The target was an immunity protein Imm33 domain-containing protein from Paraburkholderia.

Target sequence: MSRENHPDDAMRTVCARFGATFAGCDMSLKVGISRNVGEGVRPIHGIRLEPEGDTCGWYIWAGEFRDDLDFFVPLHAAHLHQWAPLVVPYLGLARGWRFLITETYEDVWLDPQPPF

Starting binder sequence: NEYLRVKRRFSSFLFEFYHVARELYEEGMSEEEFERLYEMFLRRLEELVAGLPEAQEFVEEFRRLKERIRRRLFGEGQ

In silico complex, binder last:
Amino acid sequence: MSRENHPDDAMRTVCARFGATFAGCDMSLKVGISRNVGEGVRPIHGIRLEPEGDTCGWYIWAGEFRDDLDFFVPLHAAHLHQWAPLVVPYLGLARGWRFLITETYEDVWLDPQPPF
Amino acid sequence: NEYLRVKRRFSSFLFEFYHVARELYEEGMSEEEFERLYEMFLRRLEELVAGLPEAQEFVEEFRRLKERIRRRLFGEGQ
């Protein structure tokens, strides 16, 4: 019996593993992503915030966060299949969820609240 | 190990502050309001690291990031 390799199947699996409601991700929207994610730098961090304009709300970076003005660049989420496939299963997590992952490690959590 | 959990998640804490500060700045947040935002996040960080002496370095690292952001948004040398 096959559940097909539908992109949503992997996302639903991650959500179920952490007890998270499946929100999904419109892959035609954009994420903010640091260039070093595509260069193989680890770990990869993600945080899903309120969507703005043509973004789905995801910001993704590798290694230490840097506050340089050009640290994040826009990328259509669909291109993550090629540029950073490791993150794709996590994109179905809802607003407020975060991840920290490598090929062999995952930490996924919901921040209880912002300070305001 | 609570220290390792805090250490690994600290990067997301810094990003969240940076993101919120920039969005509020674009909505007209004053420098005084920025400092209040910092104090709110700082209080949360201090709660997370309470009882973890080895994690106190994150407080200073956050202060340094806050100062870099403040100078960028509100002007260096002002």

Every structure and binding outcome described here was computed rather than measured.

In the first round, the H19Y, E23K and M40Y mutations together boosted predicted affinity for the target. On the binder's first helix, Tyr19 kept the histidine's packing against the target's Leu49 and Tyr59 and added a hydrogen bond to Glu52. Glu23 had sat near that same negatively charged residue, so lysine turned a likely repulsion into a salt bridge. On the second helix, Tyr40 extended the methionine's contact with the target's Pro115 and Phe116 to Pro114. Any of these could have helped, and the triple mutant became the parent sequence.

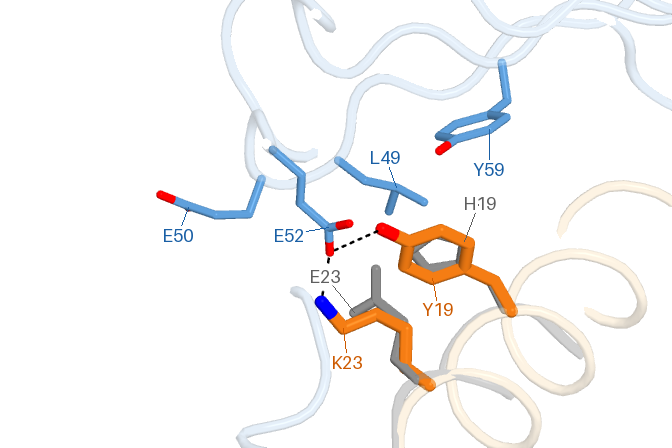
H19Y and E23K beside the target's Leu49, Glu52 and Tyr59, with old side chains in gray, new ones in orange and target residues in blue. Throughout, dashed lines are the polar contacts of just the one model drawn; the text follows the consensus of the predictions, so the two can differ.

According to the prediction, the next round's R9W, L14V and L24A made the binder much worse at holding the target. Arg9 had formed a salt bridge with the target's Asp107 and packed against Trp109, whereas the uncharged tryptophan only grazed Trp109 and Asp111. Ala24 lost the leucine's contact with the target's Phe116, while position 14 just brushed Phe65 with either side chain. The binder's Ser11 also lost its hydrogen bond to the Phe65 backbone. With several losses at once, the cause was uncertain, and the parent sequence was kept.

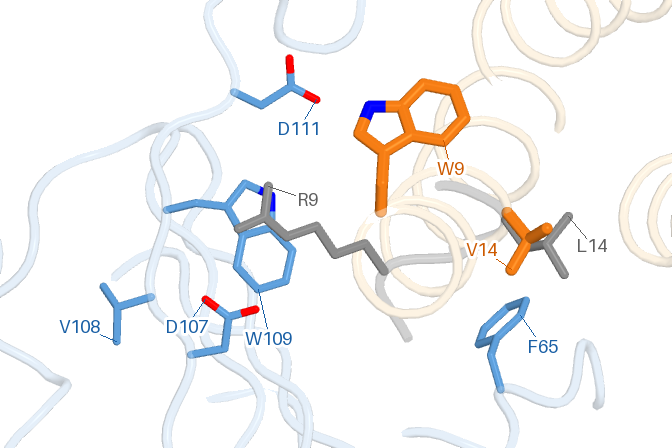
R9W and L14V with the target's Phe65, Asp107, Trp109 and Asp111.

R8E, Y19H and Y40M, tried together, seemed to diminish predicted affinity sharply. Glu8 still packed against the target's Leu100 but lacked the arginine's packing and hydrogen bond with Tyr105. The two reversions removed the hydrogen bond from position 19 to the target's Glu52 and the steady contact of position 40 with Pro114, Pro115 and Phe116. The charge reversal, the reversions or their combination could have been responsible, and none was retained.

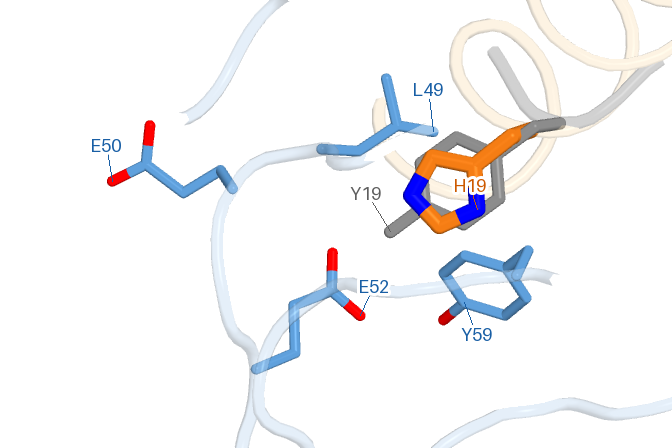
Y19H near the target's Leu49, Glu52 and Tyr59.

In the following round, R9F with E16I was predicted to weaken binding greatly. Both mutations replaced a charged residue on the first helix with a hydrophobic one. Phe9 lost the contacts with the target's Asp107 and Trp109 and barely reached Arg98. Ile16 packed against Ile47 but gave up the glutamate's salt bridge with Arg98 and its contact with Pro114. The new packing apparently could not make up for the lost charge pairs, and the parent sequence stayed.

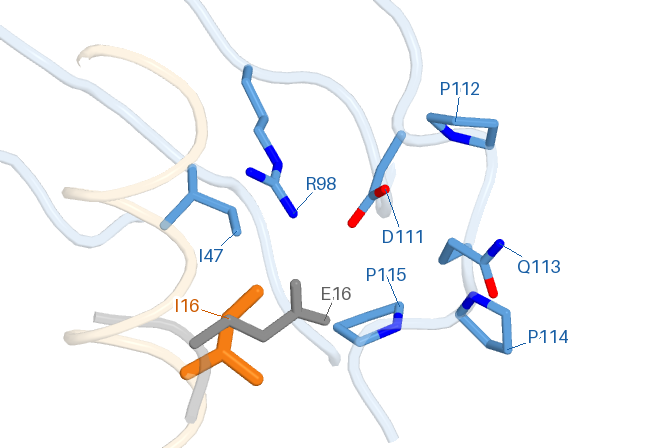
E16I among the target's Ile47, Arg98 and Pro114.

With Y18W in place, the binder was expected to bind the target about as well as before. Tyr18, on the first helix, lay against the target's loop residues Phe65 and Asp67, and the larger tryptophan reached Phe72 as well. The site seemed to accept either aromatic ring without rewarding the extra surface, so tyrosine remained.

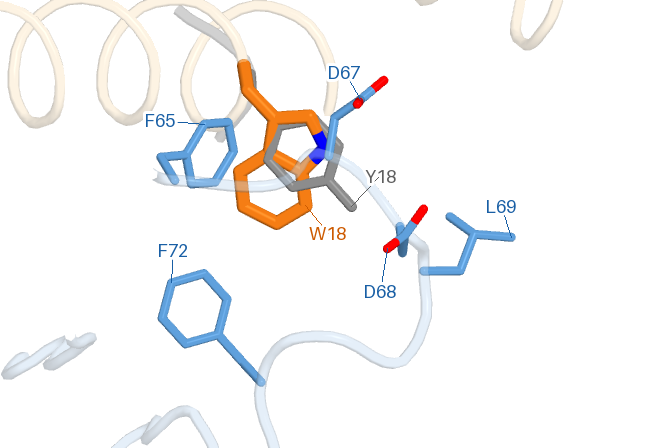
Y18W against the target's Phe65, Asp67 and Phe72.

The Y19V mutation spared predicted affinity for the target. Valine still touched the target's Tyr59 but lost the tyrosine's contact with Leu49 and its hydrogen bond to Glu52. Other contacts shifted too: the binder's Tyr40 gained a hydrogen bond to the target's Gln113 backbone, while Ser11 lost one to Trp61. The bond to Glu52 thus appeared dispensable, perhaps because the interface adjusted elsewhere. The parent sequence kept Tyr19.

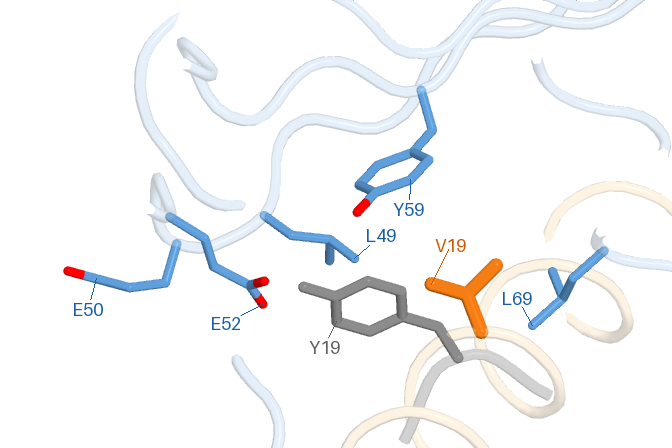
Y19V beside the target's Leu49, Glu52 and Tyr59.

According to the prediction, L37M with I69A left the binder no better or worse at holding the target. On the second helix, methionine packed against the target's Phe116 as leucine had, a conservative hydrophobic exchange. On the third, alanine removed only a glancing contact with Asp67. Elsewhere, the binder's Arg22 gained a salt bridge with Asp67, while Arg8 lost its contacts with Tyr105 and Ser11 its hydrogen bond to Trp61. Gains and losses may have balanced, and neither mutation was adopted.

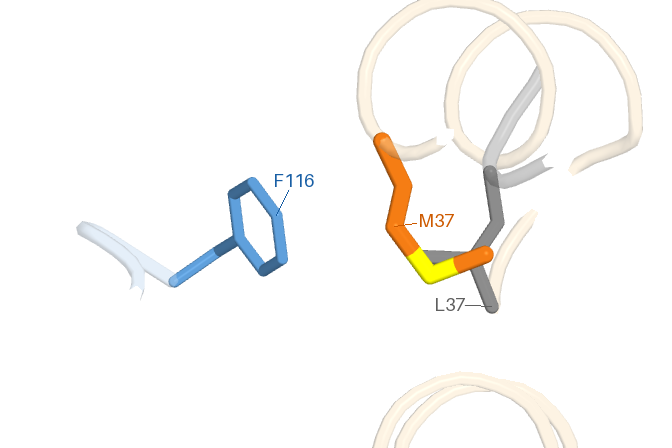
L37M next to the target's Phe116.

R9N with F41I seemed to diminish predicted affinity. Asn9 packed against the target's Trp109 and hydrogen-bonded to it, but a neutral amide could not replace the salt bridge with Asp107. On the second helix, Ile41 packed against Phe116, where phenylalanine had only skimmed Pro114. The binder's Arg8 also lost its hydrogen bond to Tyr105. The missing bridge was a plausible cause, though not an isolated one, and the pair was dropped.

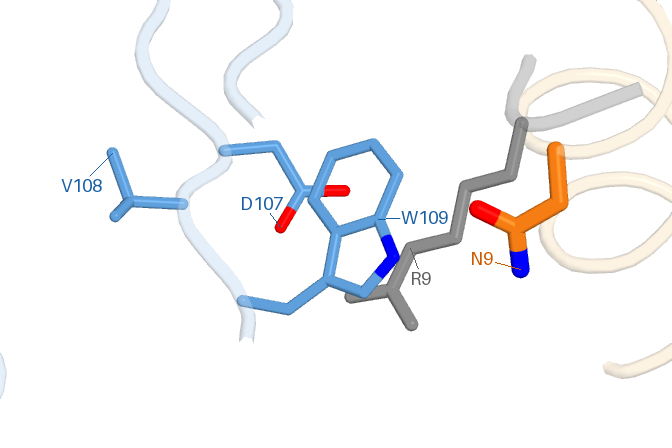
R9N near the target's Asp107 and Trp109.

In another round, S12A alone was predicted to weaken binding. Ser12, on the first helix, had lightly touched the target's His45, Trp61, Arg98 and Trp109, whereas alanine packed against Trp61. The contacts did not clearly explain the decline, although a small hydroxyl group may suit these partly polar surroundings. Serine was retained.

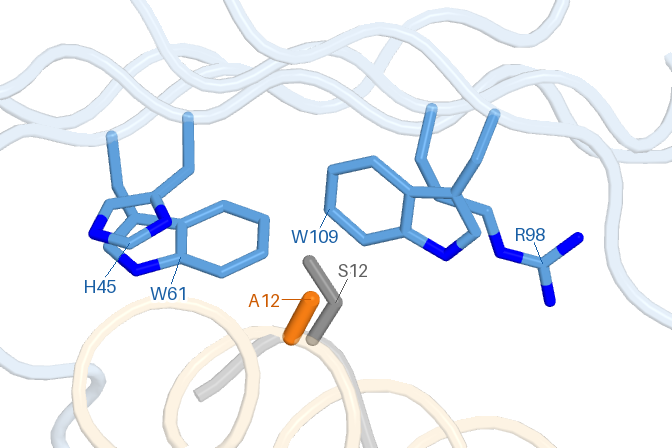
S12A among the target's His45, Trp61, Arg98 and Trp109.

With R9K and L37K in place, the binder was expected to bind the target less well. Lys9 preserved the positive charge and the packing against the target's Trp109, yet made no salt bridge with Asp107, possibly because it lacks arginine's reach and broad guanidinium group. Lys37 lost the leucine's hydrophobic contact with Phe116. Either loss might have outweighed the new packing of the binder's Val20 against Pro115 and Leu65 against Phe65. The parent sequence was unchanged.

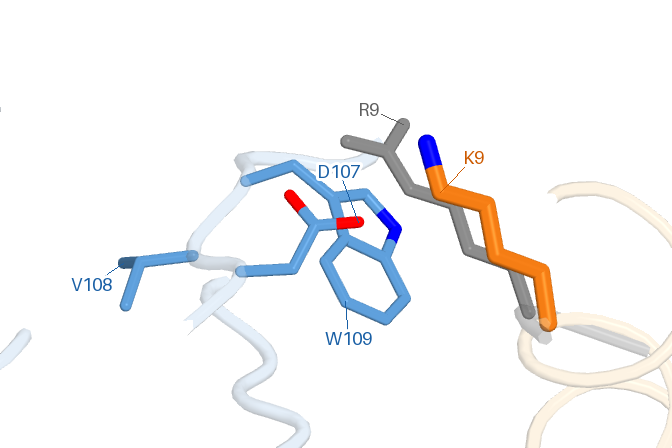
R9K with the target's Asp107 and Trp109.

The Y40M mutation, now on its own, spared predicted affinity. Tyrosine had covered the target's Pro114, Pro115 and Phe116, while methionine only brushed Pro115. Aromatic rings often stack well against proline, but this packing seemed to add little, which suggested that the earlier changes involving position 40 owed more to the accompanying mutations. Tyr40 stayed.

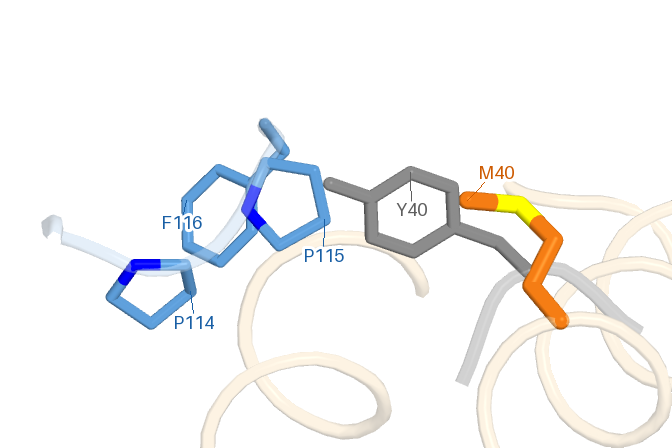
Y40M beside the target's Pro114, Pro115 and Phe116.

According to the prediction, S11L, R22W and Y40L together made the binder far worse at holding the target. No reliable bound arrangement emerged, so the new contacts could not be read. In the parent sequence, Ser11 had hydrogen-bonded to the target's Trp61 and the Phe65 backbone, Arg22 had grazed Leu69, and Tyr40 had covered Pro114 through Phe116. Leucine at position 11 was a reasonable suspect, being bulkier than serine and unable to form those bonds, but it was not tested alone. All three were discarded.

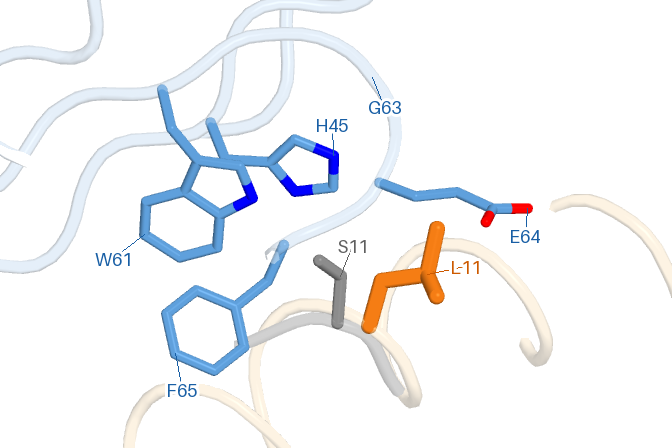
S11L near the target's His45, Trp61 and Phe65.

R8G with E26R seemed to enhance predicted affinity. Glycine gave up the arginine's packing against the target's Leu100 and Tyr105 and its hydrogen bond to Tyr105, leaving faint contact with His45 and Leu100. Farther along the first helix, Glu26 had made no lasting contact, whereas Arg26 formed a salt bridge with the target's Glu52. More positive charge there may have helped, though the two effects were not separated. Arg8's contacts were evidently not essential, and this design became the parent sequence.

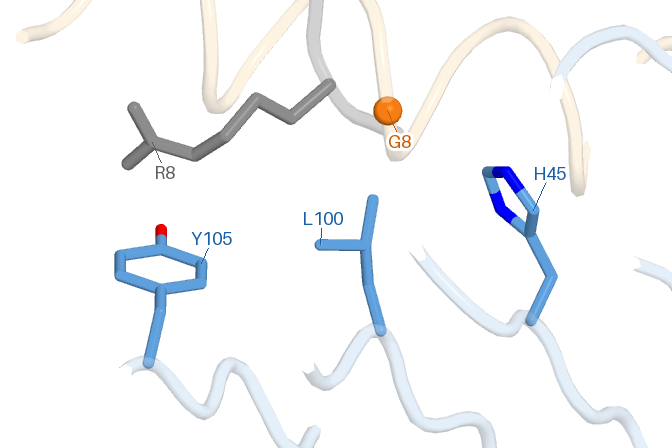
R8G with the target's His45, Leu100 and Tyr105.

In the next round, R44W was predicted to leave binding essentially unchanged. Arg44, on the second helix, had formed a salt bridge with the target's Asp111 while lying near the like-charged Arg98. Tryptophan removed both the attraction and the repulsion and packed against Asp111 and Gln113. The exchange was apparently even, and arginine was kept.

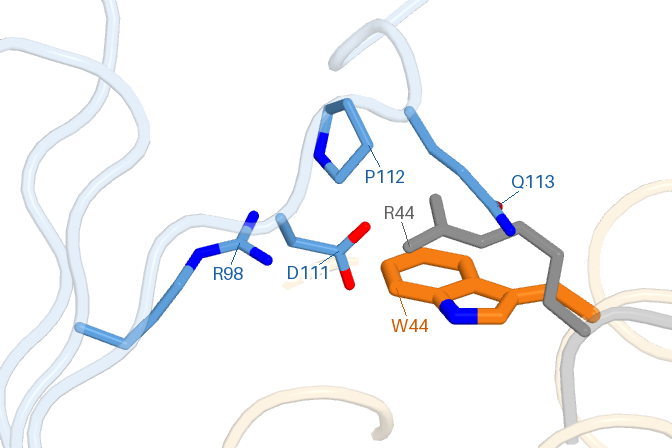
R44W among the target's Arg98, Asp111 and Gln113.

With E16M and L24R in place, the binder was expected to bind much as before. Met16 traded the glutamate's packing against the target's Ile47 and salt bridge with Arg98 for packing against Leu49. Arg24 still lay against Phe116, presumably using the nonpolar part of its side chain. Meanwhile, the binder's Ser12 gained a hydrogen bond to Arg98, and Arg44 no longer sat close to that positive charge. The Glu16 bridge therefore looked replaceable, but neither mutation was carried forward.

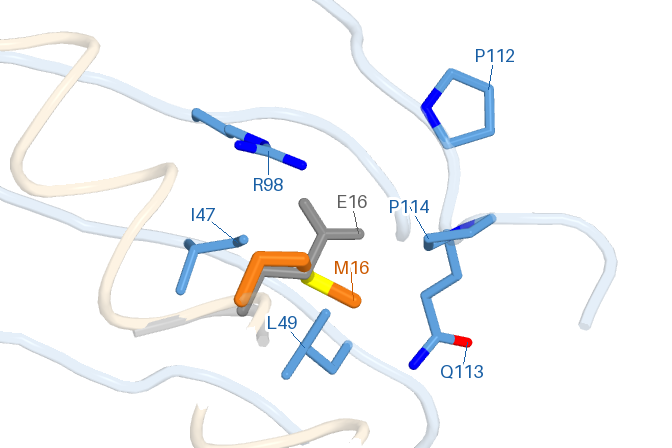
E16M near the target's Ile47, Leu49 and Arg98.

The V20Y mutation boosted predicted affinity for the target. Val20, on the first helix, had packed only against the target's Phe116, while tyrosine kept that contact and also reached Leu49 and Pro114. The larger ring probably filled hydrophobic space between these loop residues that valine had left open. This gain could be credited to a single mutation, and Tyr20 was adopted.

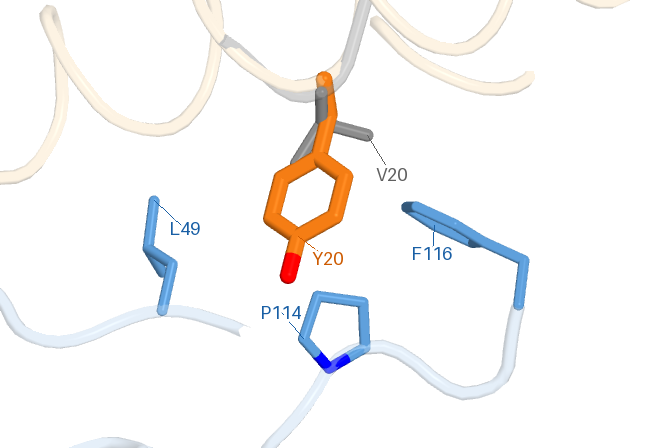
V20Y against the target's Leu49, Pro114 and Phe116.

That design was the best overall, carrying R8G, H19Y, V20Y, E23K, E26R and M40Y. It was predicted to bind far better than the starting binder, with a confidently modelled interface.

Final binder sequence: NEYLRVKGRFSSFLFEFYYYARKLYREGMSEEEFERLYEYFLRRLEELVAGLPEAQEFVEEFRRLKERIRRRLFGEGQ

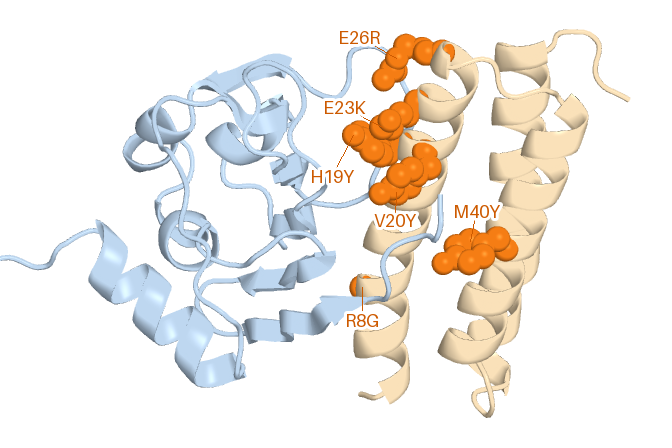
The whole final complex, with the target in pale blue, the binder in pale orange and side chains that differ from the start as orange spheres.

The predictions favored a binder whose first helix carried most of the interface. At its center, Phe15, which was never varied, packed against the target's Ile47, Tyr59, Trp61, Phe65 and Phe72. Tyrosine was preferred to valine at binder position 20, where it spanned Leu49, Pro114 and Phe116. Binder positions 24 and 37 also covered Phe116, and designs that lost either contact fared worse, though always with other mutations present. Arg68 and Arg72 on the third helix, also never varied, paired with the target's Asp67.

Among polar residues, the predictions favored arginine at binder position 9, facing Asp107 and Trp109, since every design that replaced it declined, albeit alongside other changes. They also favored serine at position 12 and, less certainly, at 11. Positive charge at 23 and 26 appeared to suit the target's Glu52, although only the Lys23 salt bridge persisted in the final model. Positions 18, 19, 40 and 44 tolerated substitution, and extra aromatic bulk at 18 or 44 brought no predicted gain. The changes to avoid, on this computed evidence, were losing the bridge to Asp107, removing the Ser12 hydroxyl, crowding position 11, uncovering Phe116 and placing acidic side chains near Glu52.